# Minibinder mutants against a GIY-YIG domain-containing protein

The target was a GIY-YIG domain-containing protein from Alphaproteobacteria.

Target sequence: MLLAGGFEHTADWVLVSGDLRPSEVLPKRRGVYAFMKDDDALYVGVATMGLAKRLYFYGRPGVTQRTSQRIGAALKAELEAGATIRIFTASPPDLEWNGLPVAGDAGLELGLIQTFRPPWNLRSSKAASSPGSL

Starting binder: NLPETETERELRASSRREQLQDWLGGFRESLARLRAHPLRGSEVGREVIAAREAEVADVEAQLAQ

Computed backbone of the complex, before any changes:
């Protein structure tokens, strides 16, 4: 459960006059985010430039920003179909393992993707390395 | 209609190039942290690194335009 892991429900994705936007002001701090449809994680990512800066751009992706275009389009399609898509965020600290640095955000991103197998993450990766031949 | 956030106002005011440079810095930092991560060689680690590499390349391509 994301809430038990220290994630917060920060906002929902909404359409405002056809534009994809978060429903609430997002924090400026860096962190990990997950887009949730009910209890299903659709996408997990990391915002090292800041949560607000990363998430706002899903509604305004650049012409070469293929991942942002794909995820933004998928979000719009879900919202047009009447789904509620929630934005959960966390800002984990960095950790150590036997004196070796472990980036908390990278580790949380990898762990959540491995655990929840979000369909929007795995469809963008090389199929030969995906569990279940995604 | 929802009020414009401070972040939305800042993005509207900054040039597209400045916005992309912030993103590039963020994506590059995330990629470096993934490449240094103990799980970088795992199946998921390799997939996420490849995806982040593509994100960096896409921002680089837009800045080159």
């Amino acid at each position: 459960m994301l809430l038990a892991g220290g994630f917060e429900h920060t906002a929902d994705w909404v359409l405002v006059s056809g534009d994809l936007r978060p429903s609430e002001v997002l924090p400026k701090r860096r962190g990990v985010y997950a887009f949730m449809k009910d209890d299903d994680a659709l996408y997990v990512g990391v915002a090292t430039m800041g949560l607000a800066k990363r998430l706002y751009f899903y509604g305004r992706p650049g012409v070469t920003q293929r991942t942002s275009q794909r995820i933004g389009a998928a979000l719009k399609a879900e919202l047009e179909a009447g789904a509620t898509i929630r934005i959960f965020t966390a800002s984990p600290p960095d950790l150590e393992w036997n004196g070796l640095p472990v980036a908390g955000d990278a580790g949380l991103e990898l762990g959540l993707i491995q655990t929840f197998r979000p369909p929007w993450n795995l469809r963008s990766s090389k199929a030969a390395s995906s569990p279940g031949s995604l | 209609n929802l009020p414009e956030t401070e972040t939305e106002r800042e993005l509207r005011a900054s040039s597209r190039r400045e916005q992309l440079q912030d993103w590039l810095g963020g994506f590059r930092e995330s990629l470096a942290r993934l490449r240094a991560h103990p799980l970088r060689g795992s199946e998921v680690g390799r997939e996420v690194i490849a995806a982040r590499e593509a994100e960096v390349a896409d921002v680089e391509a837009q800045l080159a335009q």

All structures and binding effects described here were computed, and none was measured.

1. Mutating binder Gly26 to Ala had essentially no predicted effect on binding. In the second helix, Gly26 had made a backbone hydrogen bond to target Thr48. Alanine instead touched target Met49, which binder Phe27 no longer reached, so gains and losses may have cancelled. The starting design remained the incumbent, the best design so far and the parent of the next mutant.

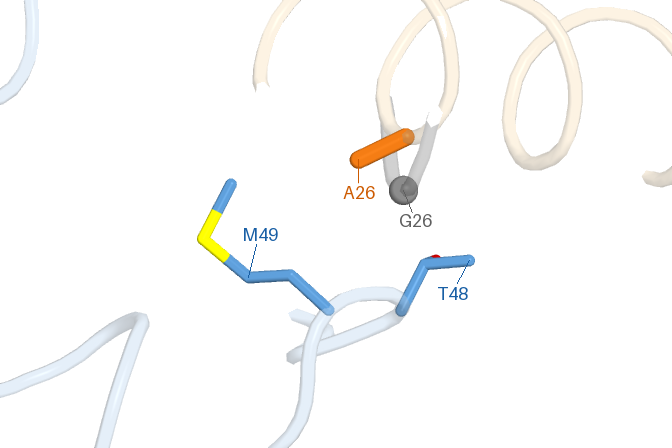
Binder Gly26 to Ala beside target Thr48 and Met49, with the old residue gray, the new one orange and the target's residues blue. Here and below, any dashes link polar atoms that lie close in one sampled model; the discussion ignores those that don't recur across predictions.

2. Trp23 to Arg left the binder's modelled hold about as it was. The tryptophan, in the second helix, had hydrogen-bonded to the backbone of target Lys53 and rested against target Arg54 and Phe57. Arginine kept Phe57 and added target Met49, suggesting that the large ring was dispensable. The incumbent stood.

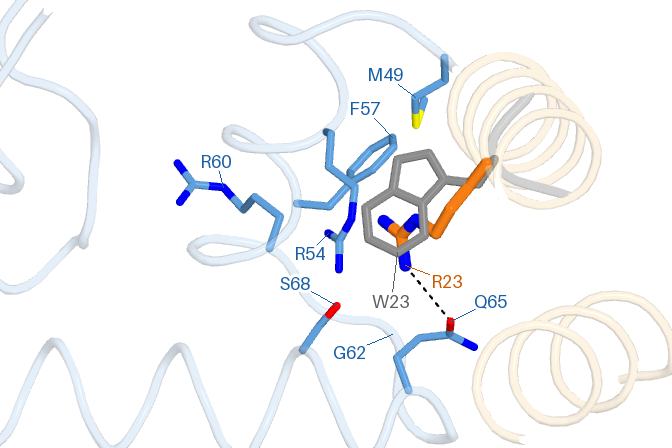
Binder Trp23 to Arg, with target Met49, Arg54 and Phe57.

3. With binder Asn1 changed to Tyr, binding dropped in the model, and the mutation was discarded. The terminal asparagine had only grazed target Val16, and tyrosine found no lasting partner. Binder Thr7 gained a contact with target Lys53, but these small changes did not explain the loss.

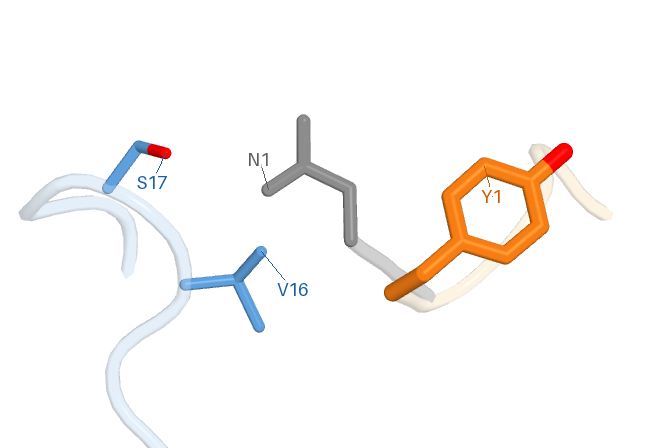
Binder Asn1 to Tyr, with target Val16 and Ser17.

4. Giving the binder Glu43 to Ser was predicted to bring no real change in binding. Neither side chain at this third-helix position engaged the target consistently, which probably explained why losing the charge mattered so little. The mutation was not kept.

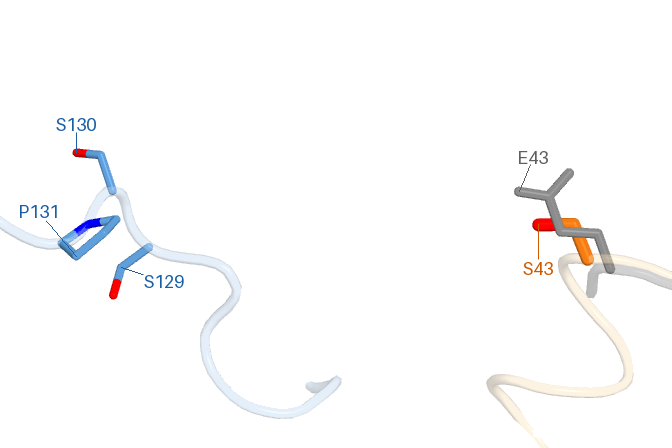
Binder Glu43 to Ser, with target Ser129, Ser130 and Pro131.

5. Predicted affinity for the Leu2 to Gln mutant stayed about the same, leaving the incumbent in place. In the binder's N-terminal loop, leucine had lain against target Val16, Arg21 and Ser23, whereas the polar glutamine only brushed them. Close packing here apparently contributed little.

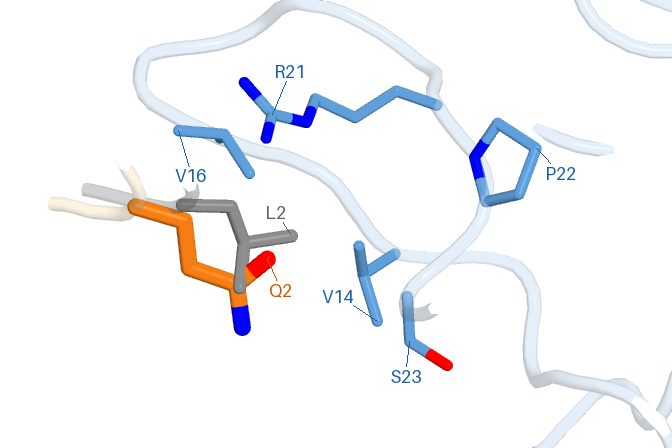
Binder Leu2 to Gln, with target Val16, Arg21 and Ser23.

6. The computed effect of binder Asp22 to Val was neutral. This second-helix position gave up a salt bridge with target Lys53 for nonpolar contact with target Met49. The exchange seemed roughly even, and aspartate stayed.

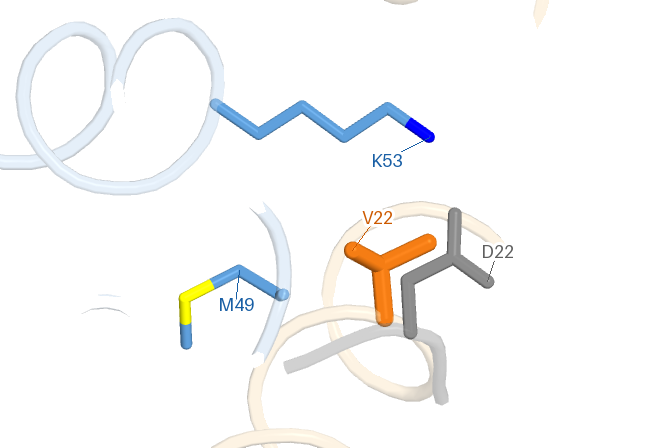
Binder Asp22 to Val, with target Met49 and Lys53.

7. Thr7 to Ser left the binder's predicted grip level with the incumbent's and was not adopted. Without threonine's methyl group, this first-helix residue no longer met target Ala52, and the binder's N-terminal loop lost contacts with target Arg21, Ser23 and Val25. This end of the interface appeared to tolerate some loosening.

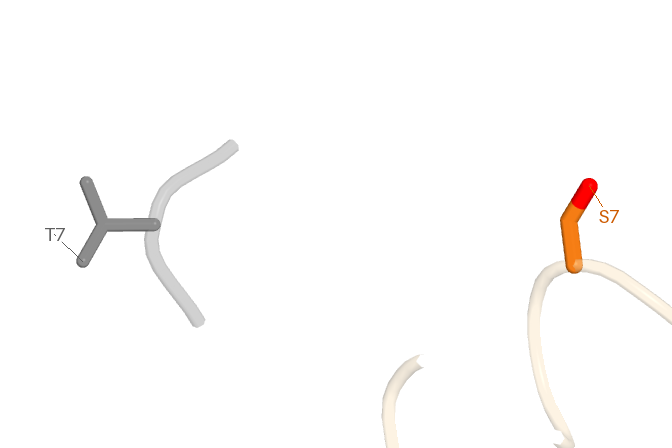
Binder Thr7 to Ser, with the old binder laid onto the new pose and no target residue near enough to draw.

8. When binder Trp23 was changed to Leu, modelled binding rose by a large margin. Leucine gave up the hydrogen bond to the backbone of target Lys53 but kept target Arg54 and Phe57 and added target Met49. Elsewhere, binder Leu20 reached target Phe57 and binder Gln62 gained contacts with target Val63 and Thr64, although the binder's N-terminal loop lost some of its own. The smaller, nonpolar side chain may have let the helices seat better. This mutant became the incumbent.

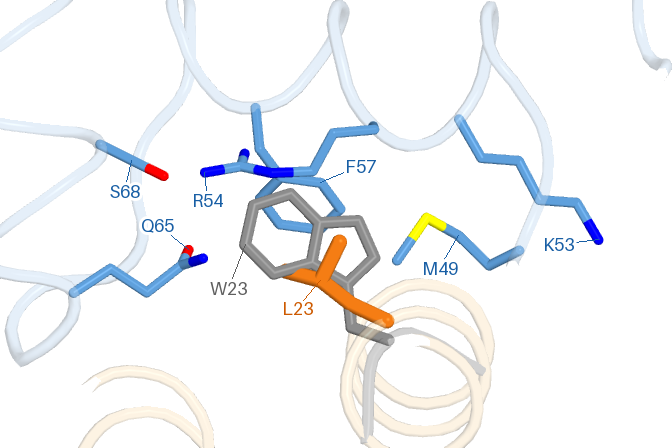
Binder Trp23 to Leu, with target Met49, Lys53, Arg54 and Phe57.

9. Adding Leu39 to Asp to that binder produced no appreciable change in predicted binding. In the loop between the second and third helices, marginal contact with target Leu110 gave way to a hydrogen bond with target Gln114. A bond that competes with water often yields little, as may have happened here. Leucine was retained.

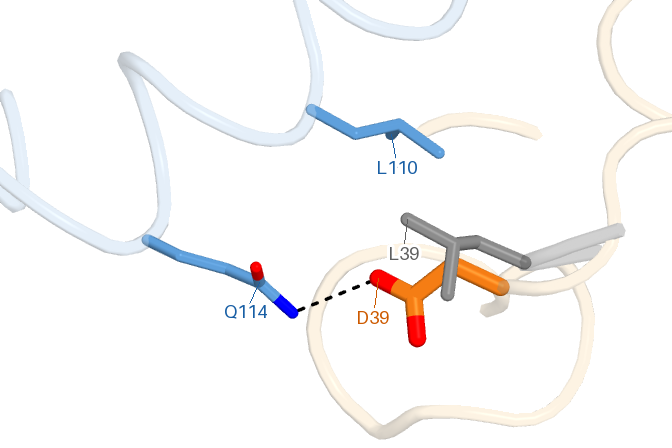
Binder Leu39 to Asp, with target Leu110 and Gln114.

10. Computed affinity for the Arg35 to Gln mutant was about unchanged, and the incumbent stood. Neither residue, late in the binder's second helix, had a persistent target partner, so the charge probably played little part in the interface.

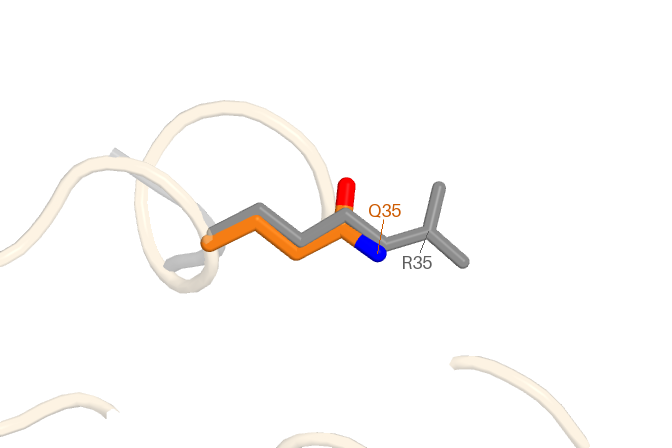
Binder Arg35 to Gln, with no target residue close enough to show.

11. The predicted effect of binder Val48 to His was unfavorable. Valine, in the third helix, had rested on target Leu110. Histidine also reached target Ile113 and hydrogen-bonded to target Glu109, but the binder shifted, separating its Leu20 from target Phe57, its Phe27 from target Met49 and its Val44 from target Leu110. Accommodating the ring seemingly cost more than the new bond returned, and valine stayed.

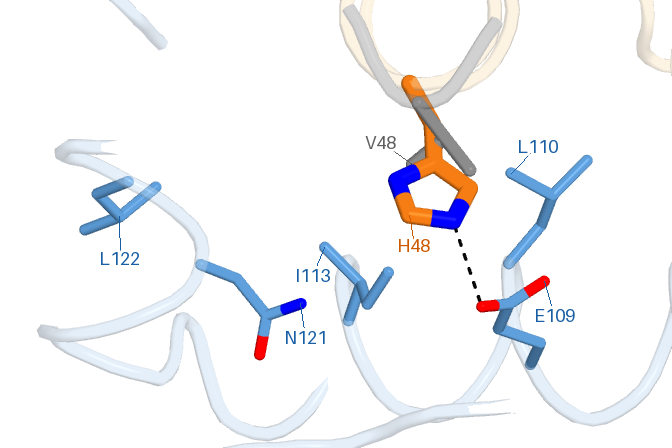
Binder Val48 to His, with target Glu109, Leu110 and Ile113.

12. Ala51 to Phe left the binder's modelled hold looser than the incumbent's and was dropped. The third-helix alanine had made no regular contact, while phenylalanine met target Thr67. The binder moved, however, and its Leu20, Phe27 and Glu47 came away from target Phe57, Met49 and Leu122, respectively. The added bulk probably disturbed the wider fit.

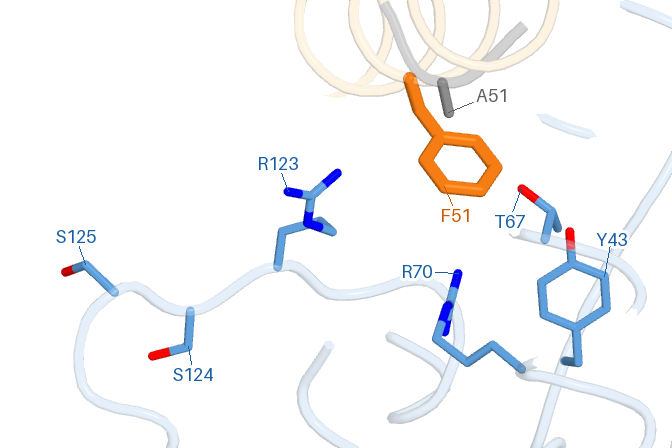
Binder Ala51 to Phe, with target Tyr43, Thr67 and Arg70.

13. Binder Glu47 to Val was tried, and binding held steady in the model. Glutamate had leaned on target Leu122 from the third helix, and the shorter valine only skimmed that residue and target Asn121. The contact appeared to be minor, and the incumbent was unchanged.

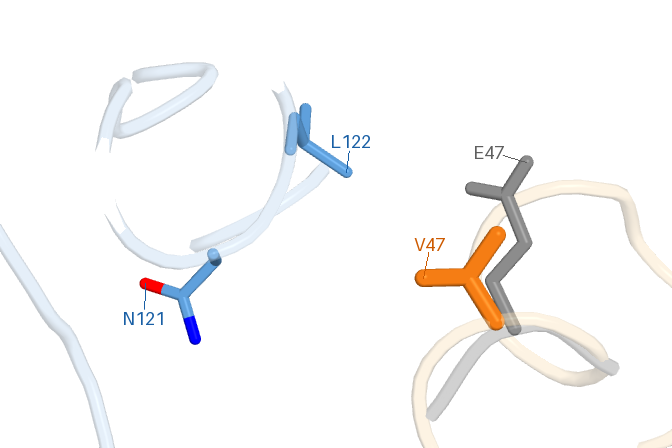
Binder Glu47 to Val, with target Asn121 and Leu122.

14. Taking on Leu23 to Val brought the binder a predicted loss of binding. Valine still touched target Met49 and Phe57 but no longer reached target Arg54, which also lost its salt bridge with binder Glu55. Binder Leu20 and Phe27 lost packing too. Valine is shorter and less suited to a helix, and either property could have contributed. Leucine was kept.

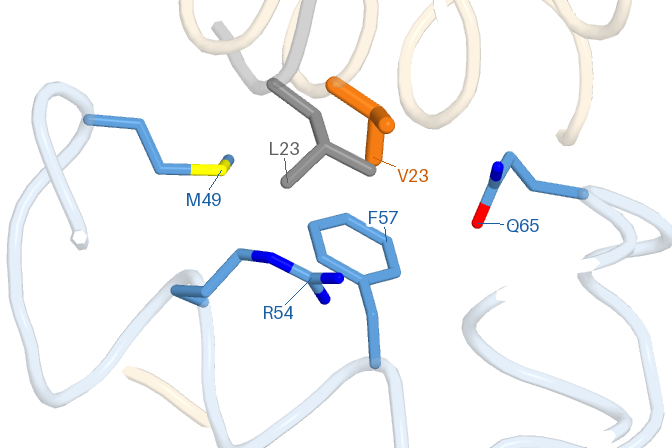
Binder Leu23 to Val, with target Met49, Arg54, Phe57 and Gln65.

15. Predicted affinity for the Val48 to Met mutant went down sharply, and it was set aside. Methionine spread beyond target Leu110 onto Glu109 and Ile113 and, like histidine, displaced the binder. Binder Leu20, Phe27 and Leu34 parted from target Phe57, Met49 and Leu110, respectively. Since methionine is nonpolar, excess size was the likelier problem.

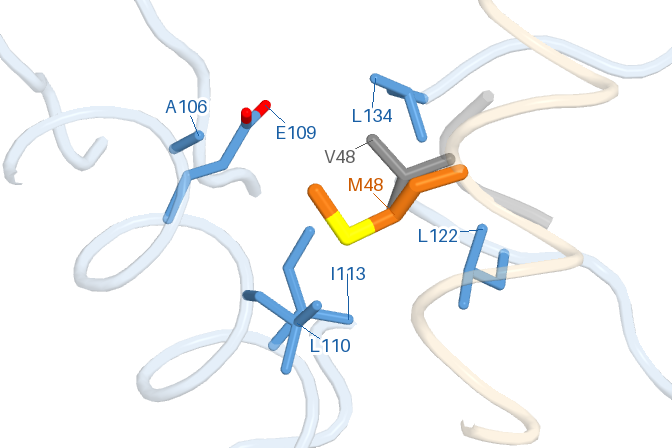
Binder Val48 to Met, with target Ala106, Glu109, Leu110 and Ile113.

16. Binder Val48 to Ser had an unfavorable computed effect and was not carried forward. The small, polar serine made only glancing contact with target Leu110 and Ile113. Together with histidine and methionine, it suggested that this site needed enough nonpolar surface to cover Leu110 without crowding it.

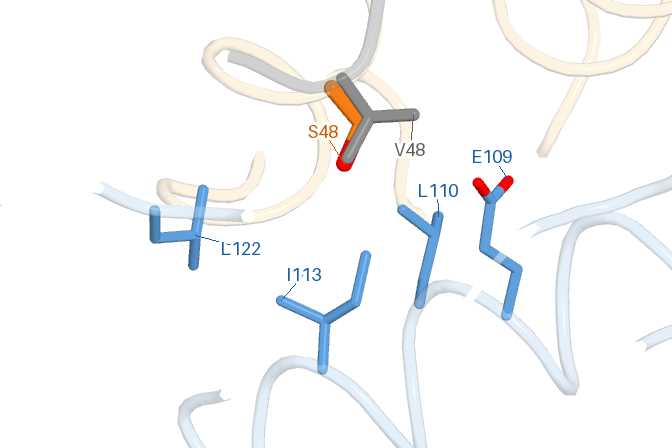
Binder Val48 to Ser, with target Glu109, Leu110, Ile113 and Leu122.

17. Leu34 to Glu left the binder's predicted hold far looser, and the incumbent stood. Leucine had sat against target Ala106 and Leu110 from the second helix. The mutant could not be placed reliably on the target, so its contacts were unknown, but putting a charge against this nonpolar patch was a plausible cause.

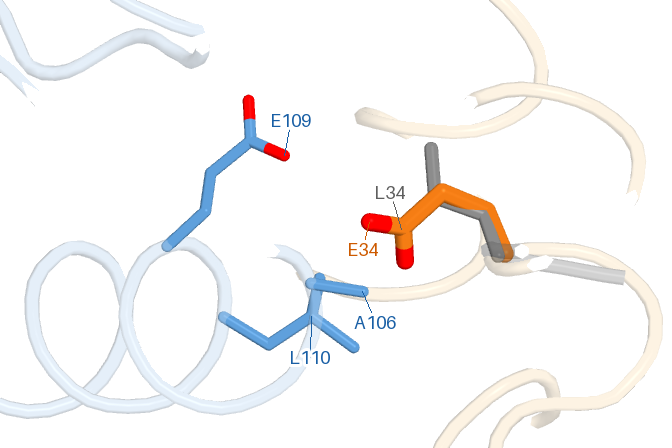
Binder Leu34 to Glu, laid onto the earlier design's pose, with target Ala106, Glu109 and Leu110.

18. With binder Asp22 changed to Ile, binding rose in the model, and this mutant became the incumbent. Isoleucine traded packing and a salt bridge with target Lys53 for contact with target Met49, which binder Leu23 and Phe27 relinquished. Binder Leu20 left target Phe57, while binder Leu2 and Pro3 gained backbone hydrogen bonds to target Arg21. Valine had made a similar trade at position 22 without benefit, so the larger isoleucine may have covered Met49 better. However, valine had been tested beside Trp23 and isoleucine beside Leu23, so the neighbor could also have mattered.

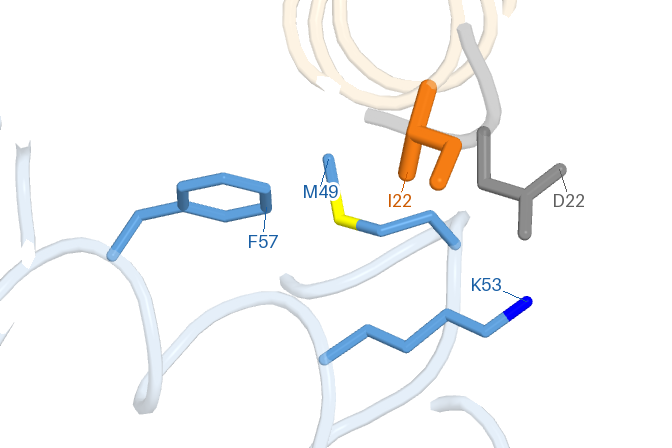
Binder Asp22 to Ile, with target Met49, Lys53 and Phe57.

The best design overall carried Trp23 to Leu and Asp22 to Ile. It was predicted to bind far better than the starting design, with a confidently modelled interface.

Final binder: NLPETETERELRASSRREQLQILLGGFRESLARLRAHPLRGSEVGREVIAAREAEVADVEAQLAQ

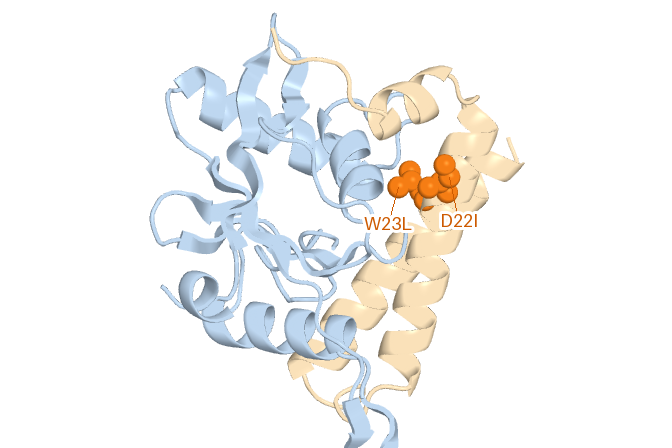
The whole final complex, with the target pale blue, the binder pale orange and the side chains from Asp22 to Ile and Trp23 to Leu as orange spheres.

Against this target, the predictions favored medium-sized aliphatic side chains in the binder's second helix: Ile22 on target Met49, and Leu23 on target Arg54, Phe57 and Gln65. Leucine suited position 23 better than tryptophan, arginine or valine. They also favored nonpolar cover around target Leu110, supplied by binder Leu34, Val44 and Val48, with valine the best fit tried at position 48.

Polar contacts accompanied these patches in the final model. Binder Glu29 paired with target Arg30, binder Arg33 with target Asp94 and Asp105, and binder Arg52 with target Glu109, while binder Glu55, Asp58 and Gln62 hydrogen-bonded along the target stretch from Thr64 through Thr67. These positions were never mutated, so their individual worth remained untested.

The predictions disfavored glutamate at binder position 34, either extra bulk or a small polar residue at 48, phenylalanine at 51 and, for unclear reasons, tyrosine at 1. Above all, they favored side chains sized to the available space over larger ones that gained local contacts while shifting the whole binder.